A surface that mixes arginines and histidines with aromatic rings poses a chemical problem: a binder must cover the nonpolar parts while compensating every polar group it strips of water. Here a nanobody faces such a site on a phage head completion protein from Kocuria.

Target sequence: MSLRSAPRHTVTVTTVQRVPDGMGGYEDVEQPPVTRRCNVYPLSATERYELGLQAVTTYQVFDHEQQVDPGAGPWPGGNHTRITWDGRTFQQEGEPMVHTMSRRTSHQRIVMTALAAKAR

Starting nanobody: QVQLVESGGGLVQSGDSLRLSCTASGRDVSLMPKGWYRQAPGKRRELVADISFFGSAEYADSVKGRFTISRDNTKDTVYLQMNSLKPEDTAVYYCNAYDPNEERDYWGKGTQVTVSS

Predicted structure:
């Protein structure tokens, strides 16, 4: 496997499930975090501008877990998903974008913005 | 669009050091992972070293411990410090930049490194 085709990063993804609270409403329950093998890159200047994300630290995640483990499901998170990478916490922006690059995978590409850093 | 210009190649003796430089220009090139590849006559082009935007470096086993890749994003320049050079390091060295969105590699014209015994 070449260095460019192998995932170089691991992120931790924490999703939230809305469940009934027993009182006629809902509560958000964080699910156990899962890891995804991936590649993380900065977001291009053009896309940051188009998405209005110029003032925040923004990265893109190319999820490769299904290439490494074909039995794995797709990226589990949607809007309101927390991602941890490199000791920092991020919020997922919007829904995953689907890239269909091979017969085995719909590669999912995720945009994430930094939340308050731990050292803040 | 993206242009990569290598410099620093030359003829040296076994055991010598060389430093290659690659200056990149073009849209978003400072954000791209960059690397050095080499191709000896009759051989396939092989990865020598790769460096991410975040500064994380990886190396081919054959150069690990002898070569060091680094980048200066303020100058859009990537370097390859080659120490303890061996005749088997003789090759044309190519600078590379990778656009993950287009899944596209950009290449320089290459610089010749020749290591004599």

All structures and outcomes here are model predictions, untested by experiment. Numbering is sequential along each chain, not by an antibody scheme, and residues are the nanobody's unless marked as the target's. Each variant is built on and compared with the reference, the best design so far.

## Positions 53 and 105

What do F53->L and D105->Q do together?

Result: The pair is predicted to be strongly deleterious. In the reference, F53 in CDR2 rests against target P42, and D105 in CDR3 forms a salt bridge with target R4. The variant gives up a ring and a charge and cannot be placed reliably, so either loss could be responsible.

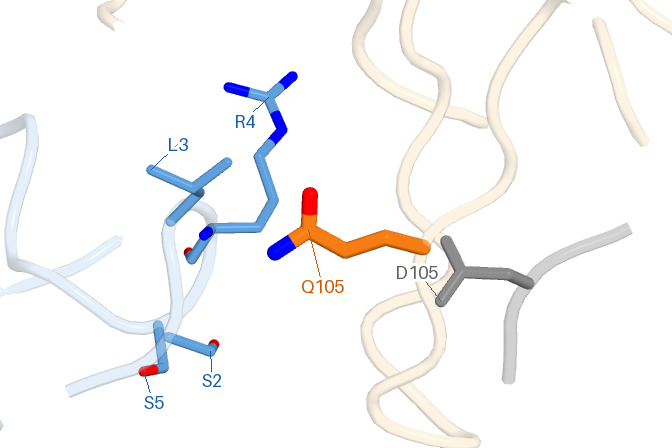
D105->Q near target L3 and R4, with the old side chain gray, the new one orange and the target blue. Here and below, any dashes link polar atoms that lie close in one sampled model; the description keeps to bonds found in a majority of the models.

## Positions 28 and 58

How does the nanobody fare with D28->N and E58->D?

Result: The prediction is neutral. In CDR1, position 28 loses its hydrogen bond to the backbone of target A45 and only grazes target S44. In CDR2, the shorter acid at 58 gives up a salt bridge with target R8. Neither interaction appears essential.

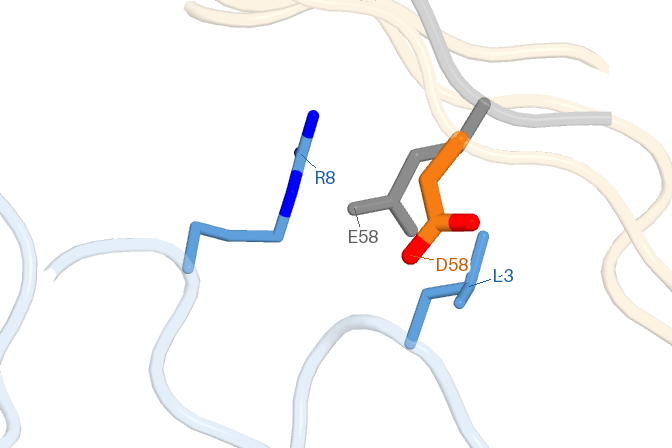
E58->D beside target L3 and R8.

## Position 30

Does S30->G in CDR1 make a difference?

Result: It is predicted to be neutral. Neither serine nor glycine maintains contact with the target, so the hydroxyl seems dispensable.

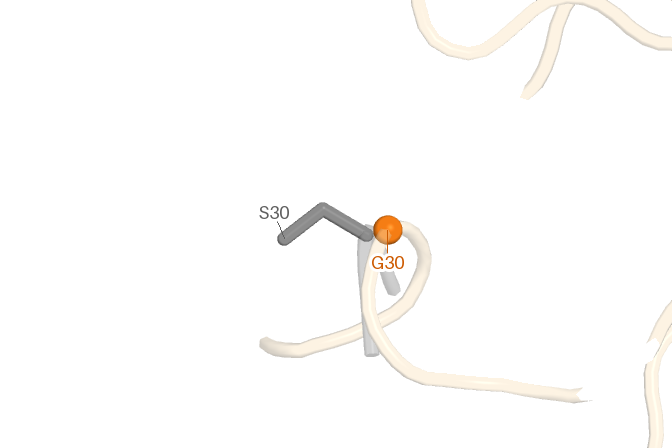
S30->G, with no target residue close enough to draw.

## Positions 96 and 100

What follows from N96->E and P100->L in CDR3?

Result: The variant comes out far behind in the prediction. N96 originally hydrogen-bonds to target R4 and P100 lies against target Y41; afterward, the binding geometry is too uncertain to read. A longer acid might fit poorly, or the loop might miss proline's rigidity.

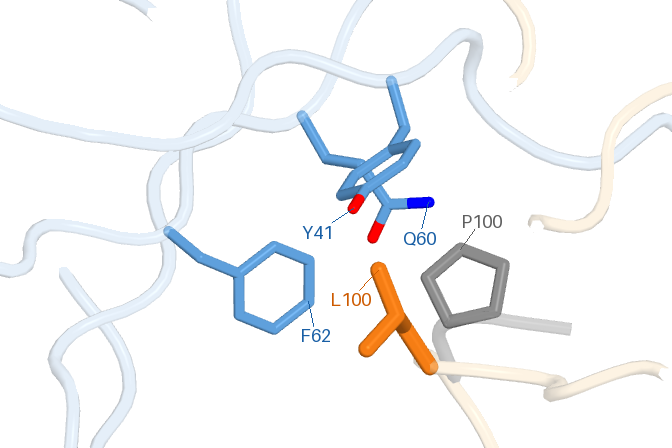
P100->L near target Y41, Q60 and F62.

## Position 52

What happens with S52->D in CDR2?

Result: It is predicted to strengthen binding. Serine has no lasting partner, whereas aspartate hydrogen-bonds to target H9, and its charge probably suits the neighboring target R8. Although R27 loses a hydrogen bond to target T46, this variant becomes the reference.

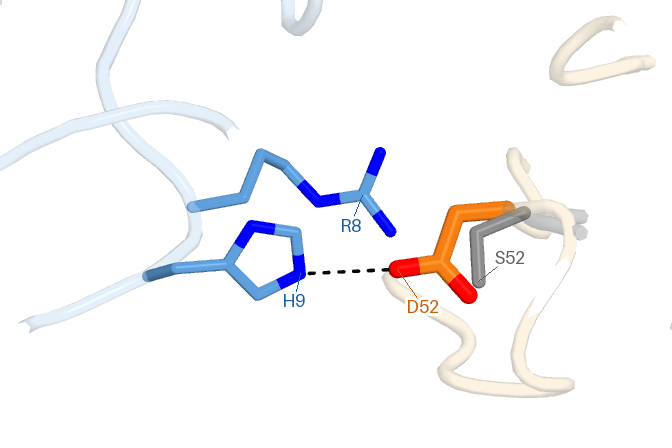
S52->D beside target R8 and H9.

## Position 34

How does K34->Q in CDR1 compare?

Result: The prediction is essentially unchanged. Both side chains merely brush target R4, perhaps too lightly for the loss of a positive charge to matter.

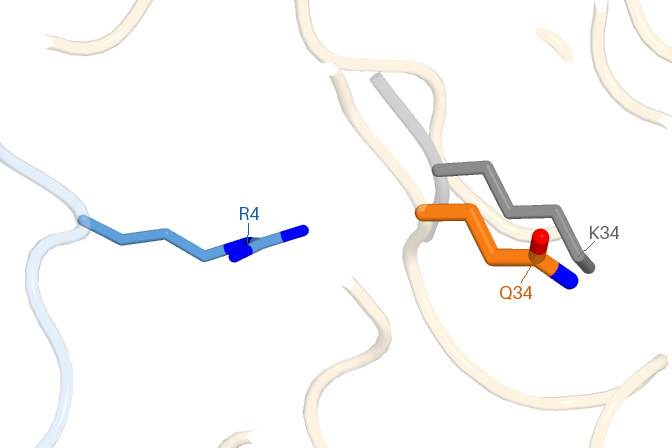
K34->Q near target R4.

## Positions 58 and 98

What if E58->D is paired with Y98->W?

Result: The pair is predicted to stabilize the complex. In CDR3, tryptophan keeps tyrosine's contact with target R4 and also reaches target Y41; its broad ring suits both arginine and aromatic partners. Position 58 again loses its salt bridge, and L31 leaves target S44. Tryptophan is the likelier contributor, but it is never tested alone. Both replacements are carried forward.

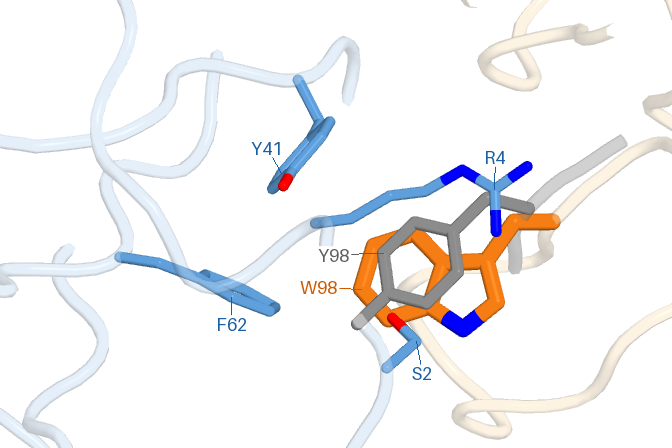
Y98->W among target R4, Y41 and F62.

## Positions 35 and 51

What is the effect of G35->N with I51->L?

Result: They are predicted to destabilize the complex severely. Position 35 has no stable target contact either way, and position 51 loses only a glancing one with target R8. Elsewhere, P100 leaves target F62 while E103 meets it. These shifts hardly explain the outcome; the nanobody's internal packing may be disturbed.

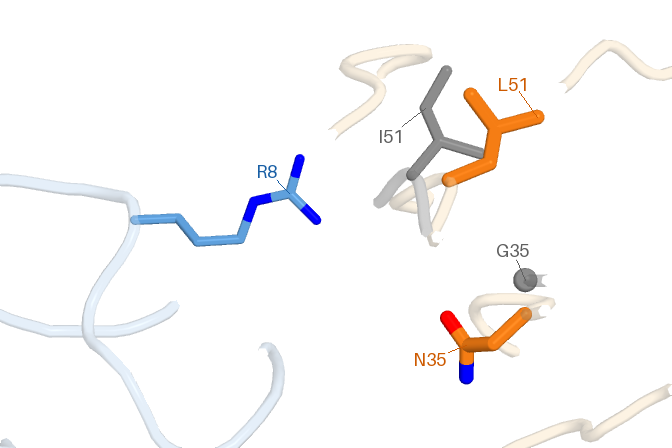
G35->N and I51->L, shown with target R8.

## Position 52 again

What does the reversal D52->S do?

Result: It is predicted to weaken binding sharply. The hydrogen bond to target H9 disappears, and new packing between D50 and target L3 does not compensate. Tested alone in both directions, aspartate is clearly preferred over serine.

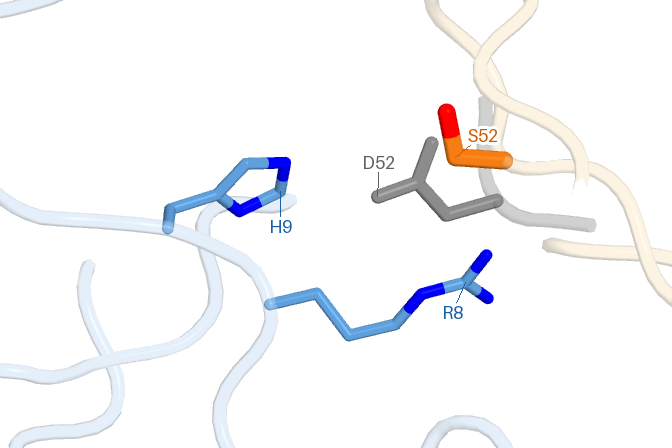
D52->S beside target R8 and H9.

## Position 28

Does D28->E change the picture?

Result: The replacement is predicted to be neutral. Glutamate keeps aspartate's contact with target S44 and adds a hydrogen bond to the backbone of target A45. The longer chain's flexibility may offset that gain.

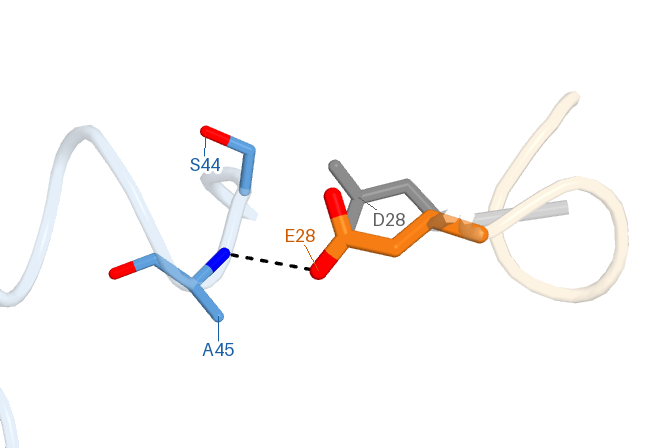
D28->E beside target S44 and A45.

## Positions 59 and 104

How do Y59->N in CDR2 and R104->E in CDR3 fare?

Result: They come out ahead in the prediction and join the reference. Neither position has a steady target contact before or after. Elsewhere, L47 meets target S2 and D50 hydrogen-bonds to the backbone of target L3, while W98 leaves target Y41. A more negative nanobody may suit this arginine-bearing site, but direct contacts offer no explanation and neither replacement is isolated.

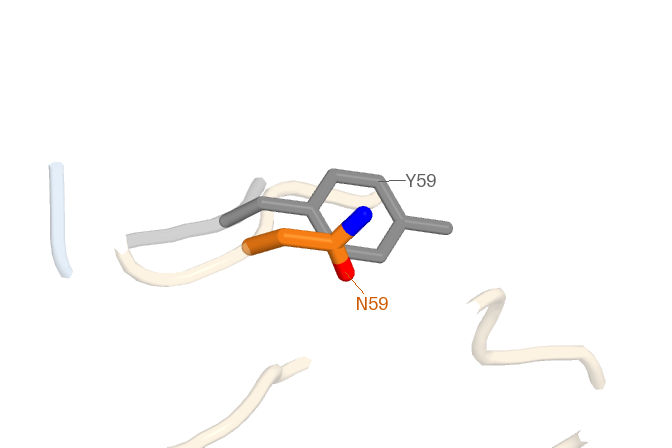
Y59->N, with no target residue within drawing range.

## Position 54

What does F54->I do in CDR2?

Result: It is predicted to be highly deleterious. Phenylalanine nestles among target V40, P42, Y59 and W85, whereas isoleucine retains only target W85. F53 picks up target Y41 and Y59, but CDR3 loses hydrogen bonds. Hydrophobicity alone seems insufficient: this patch apparently needs the ring's reach and flat shape.

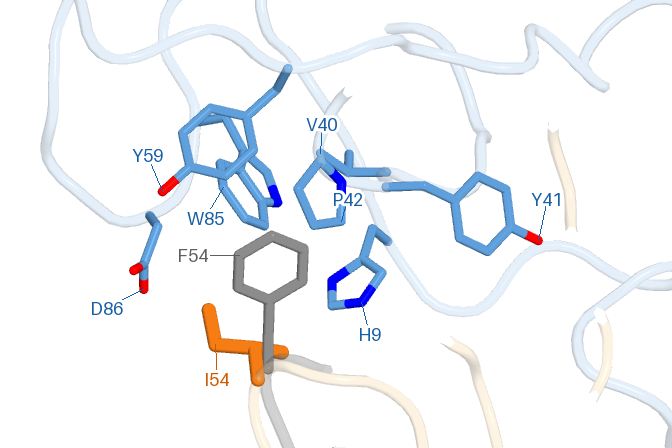
F54->I among target V40, P42, Y59 and W85.

## Positions 33 and 58

What comes of combining P33->Y and D58->L?

Result: The variant falls far behind in the prediction. In CDR1, position 33 keeps target Y41 but exchanges target L3 for target R4. Leucine at 58 lies against target L3 and R8, replacing a hydrogen bond to the backbone of target M1. The whole nanobody shifts, possibly because of tyrosine's bulk or the missing acid.

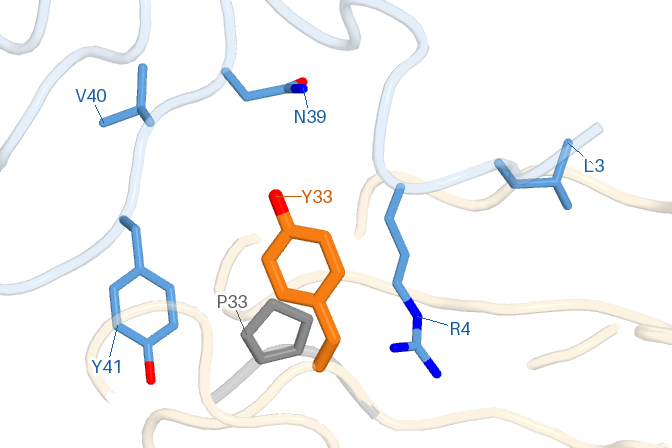
P33->Y near target L3, R4 and Y41.

## Positions 28 and 98

How does D28->N fare alongside W98->H?

Result: The pair is predicted to weaken binding. W98 now covers target L3 and R4, and the smaller histidine keeps only the arginine. Position 28 again loses its bond to target A45. Since D28->N was tolerated in an earlier pairing, the smaller ring is the likelier cause.

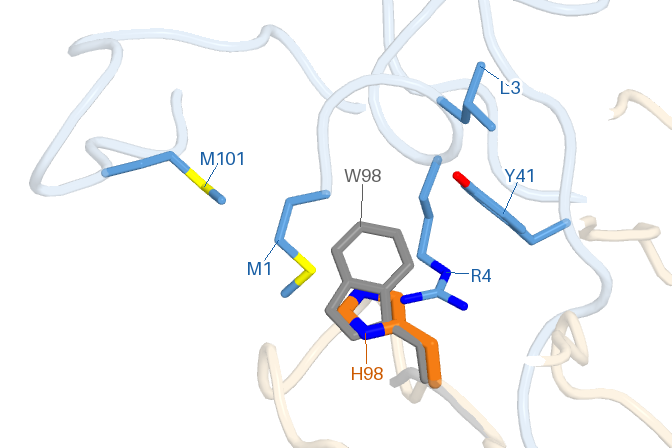
W98->H near target L3, R4 and Y41.

## Positions 56 and 100

What happens with S56->V and P100->M?

Result: Together they are predicted to be neutral. Valine in CDR2 preserves both the packing and the hydrogen bond with target R8, a bond made through the backbone. Methionine covers target Y41 and F62 as proline does, adding a backbone hydrogen bond to target H99. Proline is therefore not indispensable here.

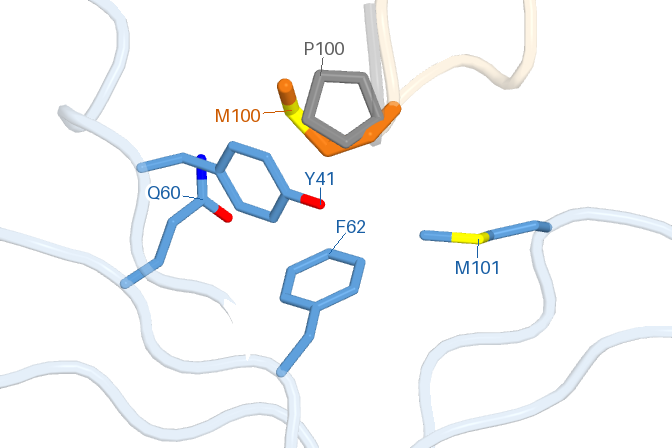
P100->M near target Y41, F62 and M101.

## Positions 33 and 50

What is the outcome of P33->I with D50->M?

Result: The complex is predicted to be greatly destabilized. Isoleucine keeps target Y41 but loses target L3. In CDR2, methionine touches target R4 and R8 but cannot reproduce aspartate's salt bridge to target R8 or its bond to the backbone of target L3. D52 takes up the salt bridge, apparently without making up the loss. Either replacement could be costly.

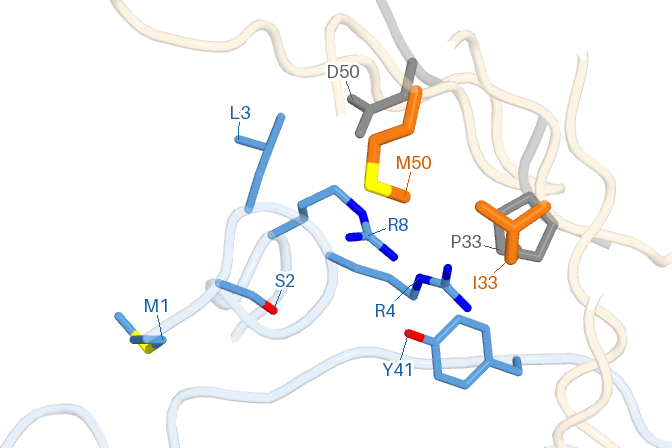
D50->M and P33->I near target L3, R4, R8 and Y41.

## Positions 52 and 101

What if D52->S comes with N101->H?

Result: The combination is predicted to be strongly deleterious. Position 52 trades its bond to target H9 for contact with target L3. In CDR3, position 101 gives up hydrogen bonds to target Q60 and H99 for one to target E47. D52->S alone already carries a large penalty, so histidine's own effect is unclear.

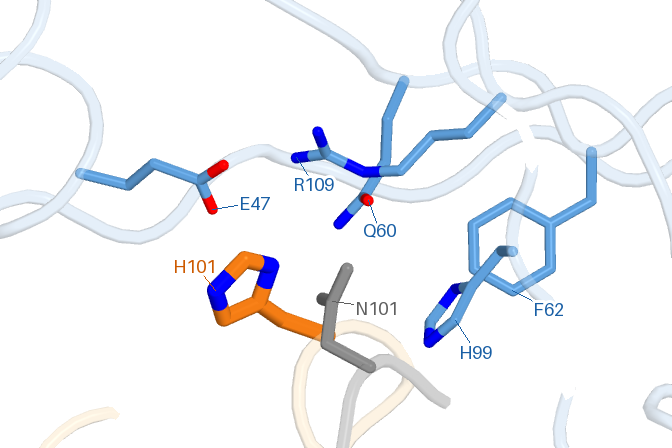
N101->H near target E47, Q60 and H99.

## Position 56

How does S56->D compare?

Result: It comes out behind in the prediction. Aspartate keeps the backbone bond to target R8 and adds a hydrogen bond to target H9, but loses serine's packing against the arginine. Framework Y37 also loses its bond to target R4. With D50, D52 and D58 nearby, another acid may crowd too much charge together.

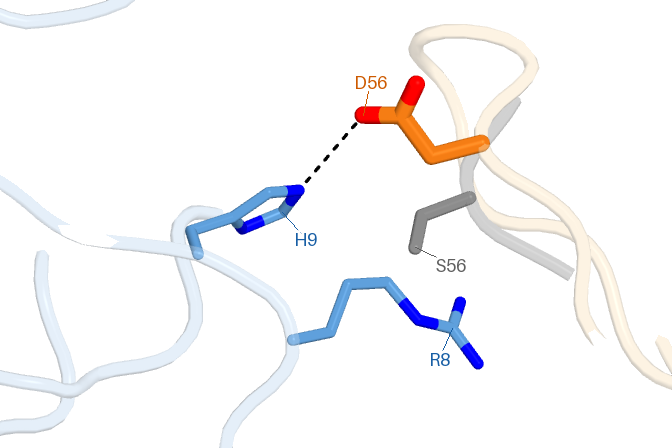
S56->D beside target R8 and H9.

## What this target asks for

The best design carries S52->D, E58->D, Y59->N, Y98->W and R104->E. It comes out far ahead of the start in the prediction, with a confidently modelled interface.

Final sequence: QVQLVESGGGLVQSGDSLRLSCTASGRDVSLMPKGWYRQAPGKRRELVADIDFFGSADNADSVKGRFTISRDNTKDTVYLQMNSLKPEDTAVYYCNAWDPNEEEDYWGKGTQVTVSS

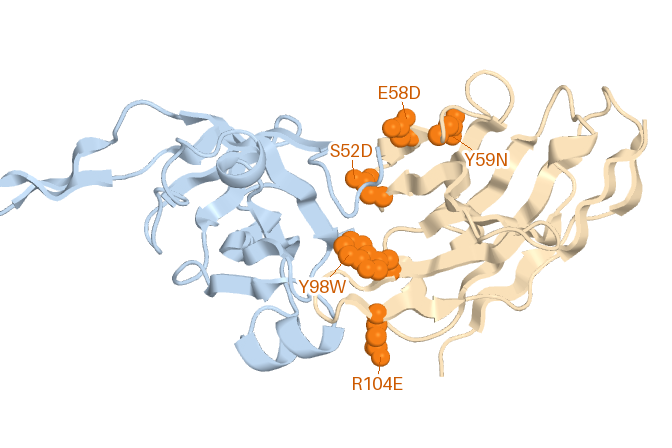
The final complex, with the target pale blue, the nanobody pale orange and side chains that differ from the start as orange spheres.

The predictions most clearly favor aspartate at 52, facing target H9, and phenylalanine at 54, against target V40, P42, Y59 and W85. Paired replacements suggest a large aromatic at 98 over target L3 and R4, and acids at 50 and 105 for target R8 and R4, respectively. They also support keeping P33 by target Y41, F53 on target P42 and N96 by target R4, though none is tested alone.

Positions 28, 30 and 34 tolerate the modest changes tried, and 56 and 100 accept valine and methionine together. The predictions argue against losing the ring at 54, returning 52 to serine, changing G35 and I51 together, or adding an acid at 56. Negative charge seems to help only where it is well placed, and an extra hydrogen bond does not guarantee stronger predicted binding.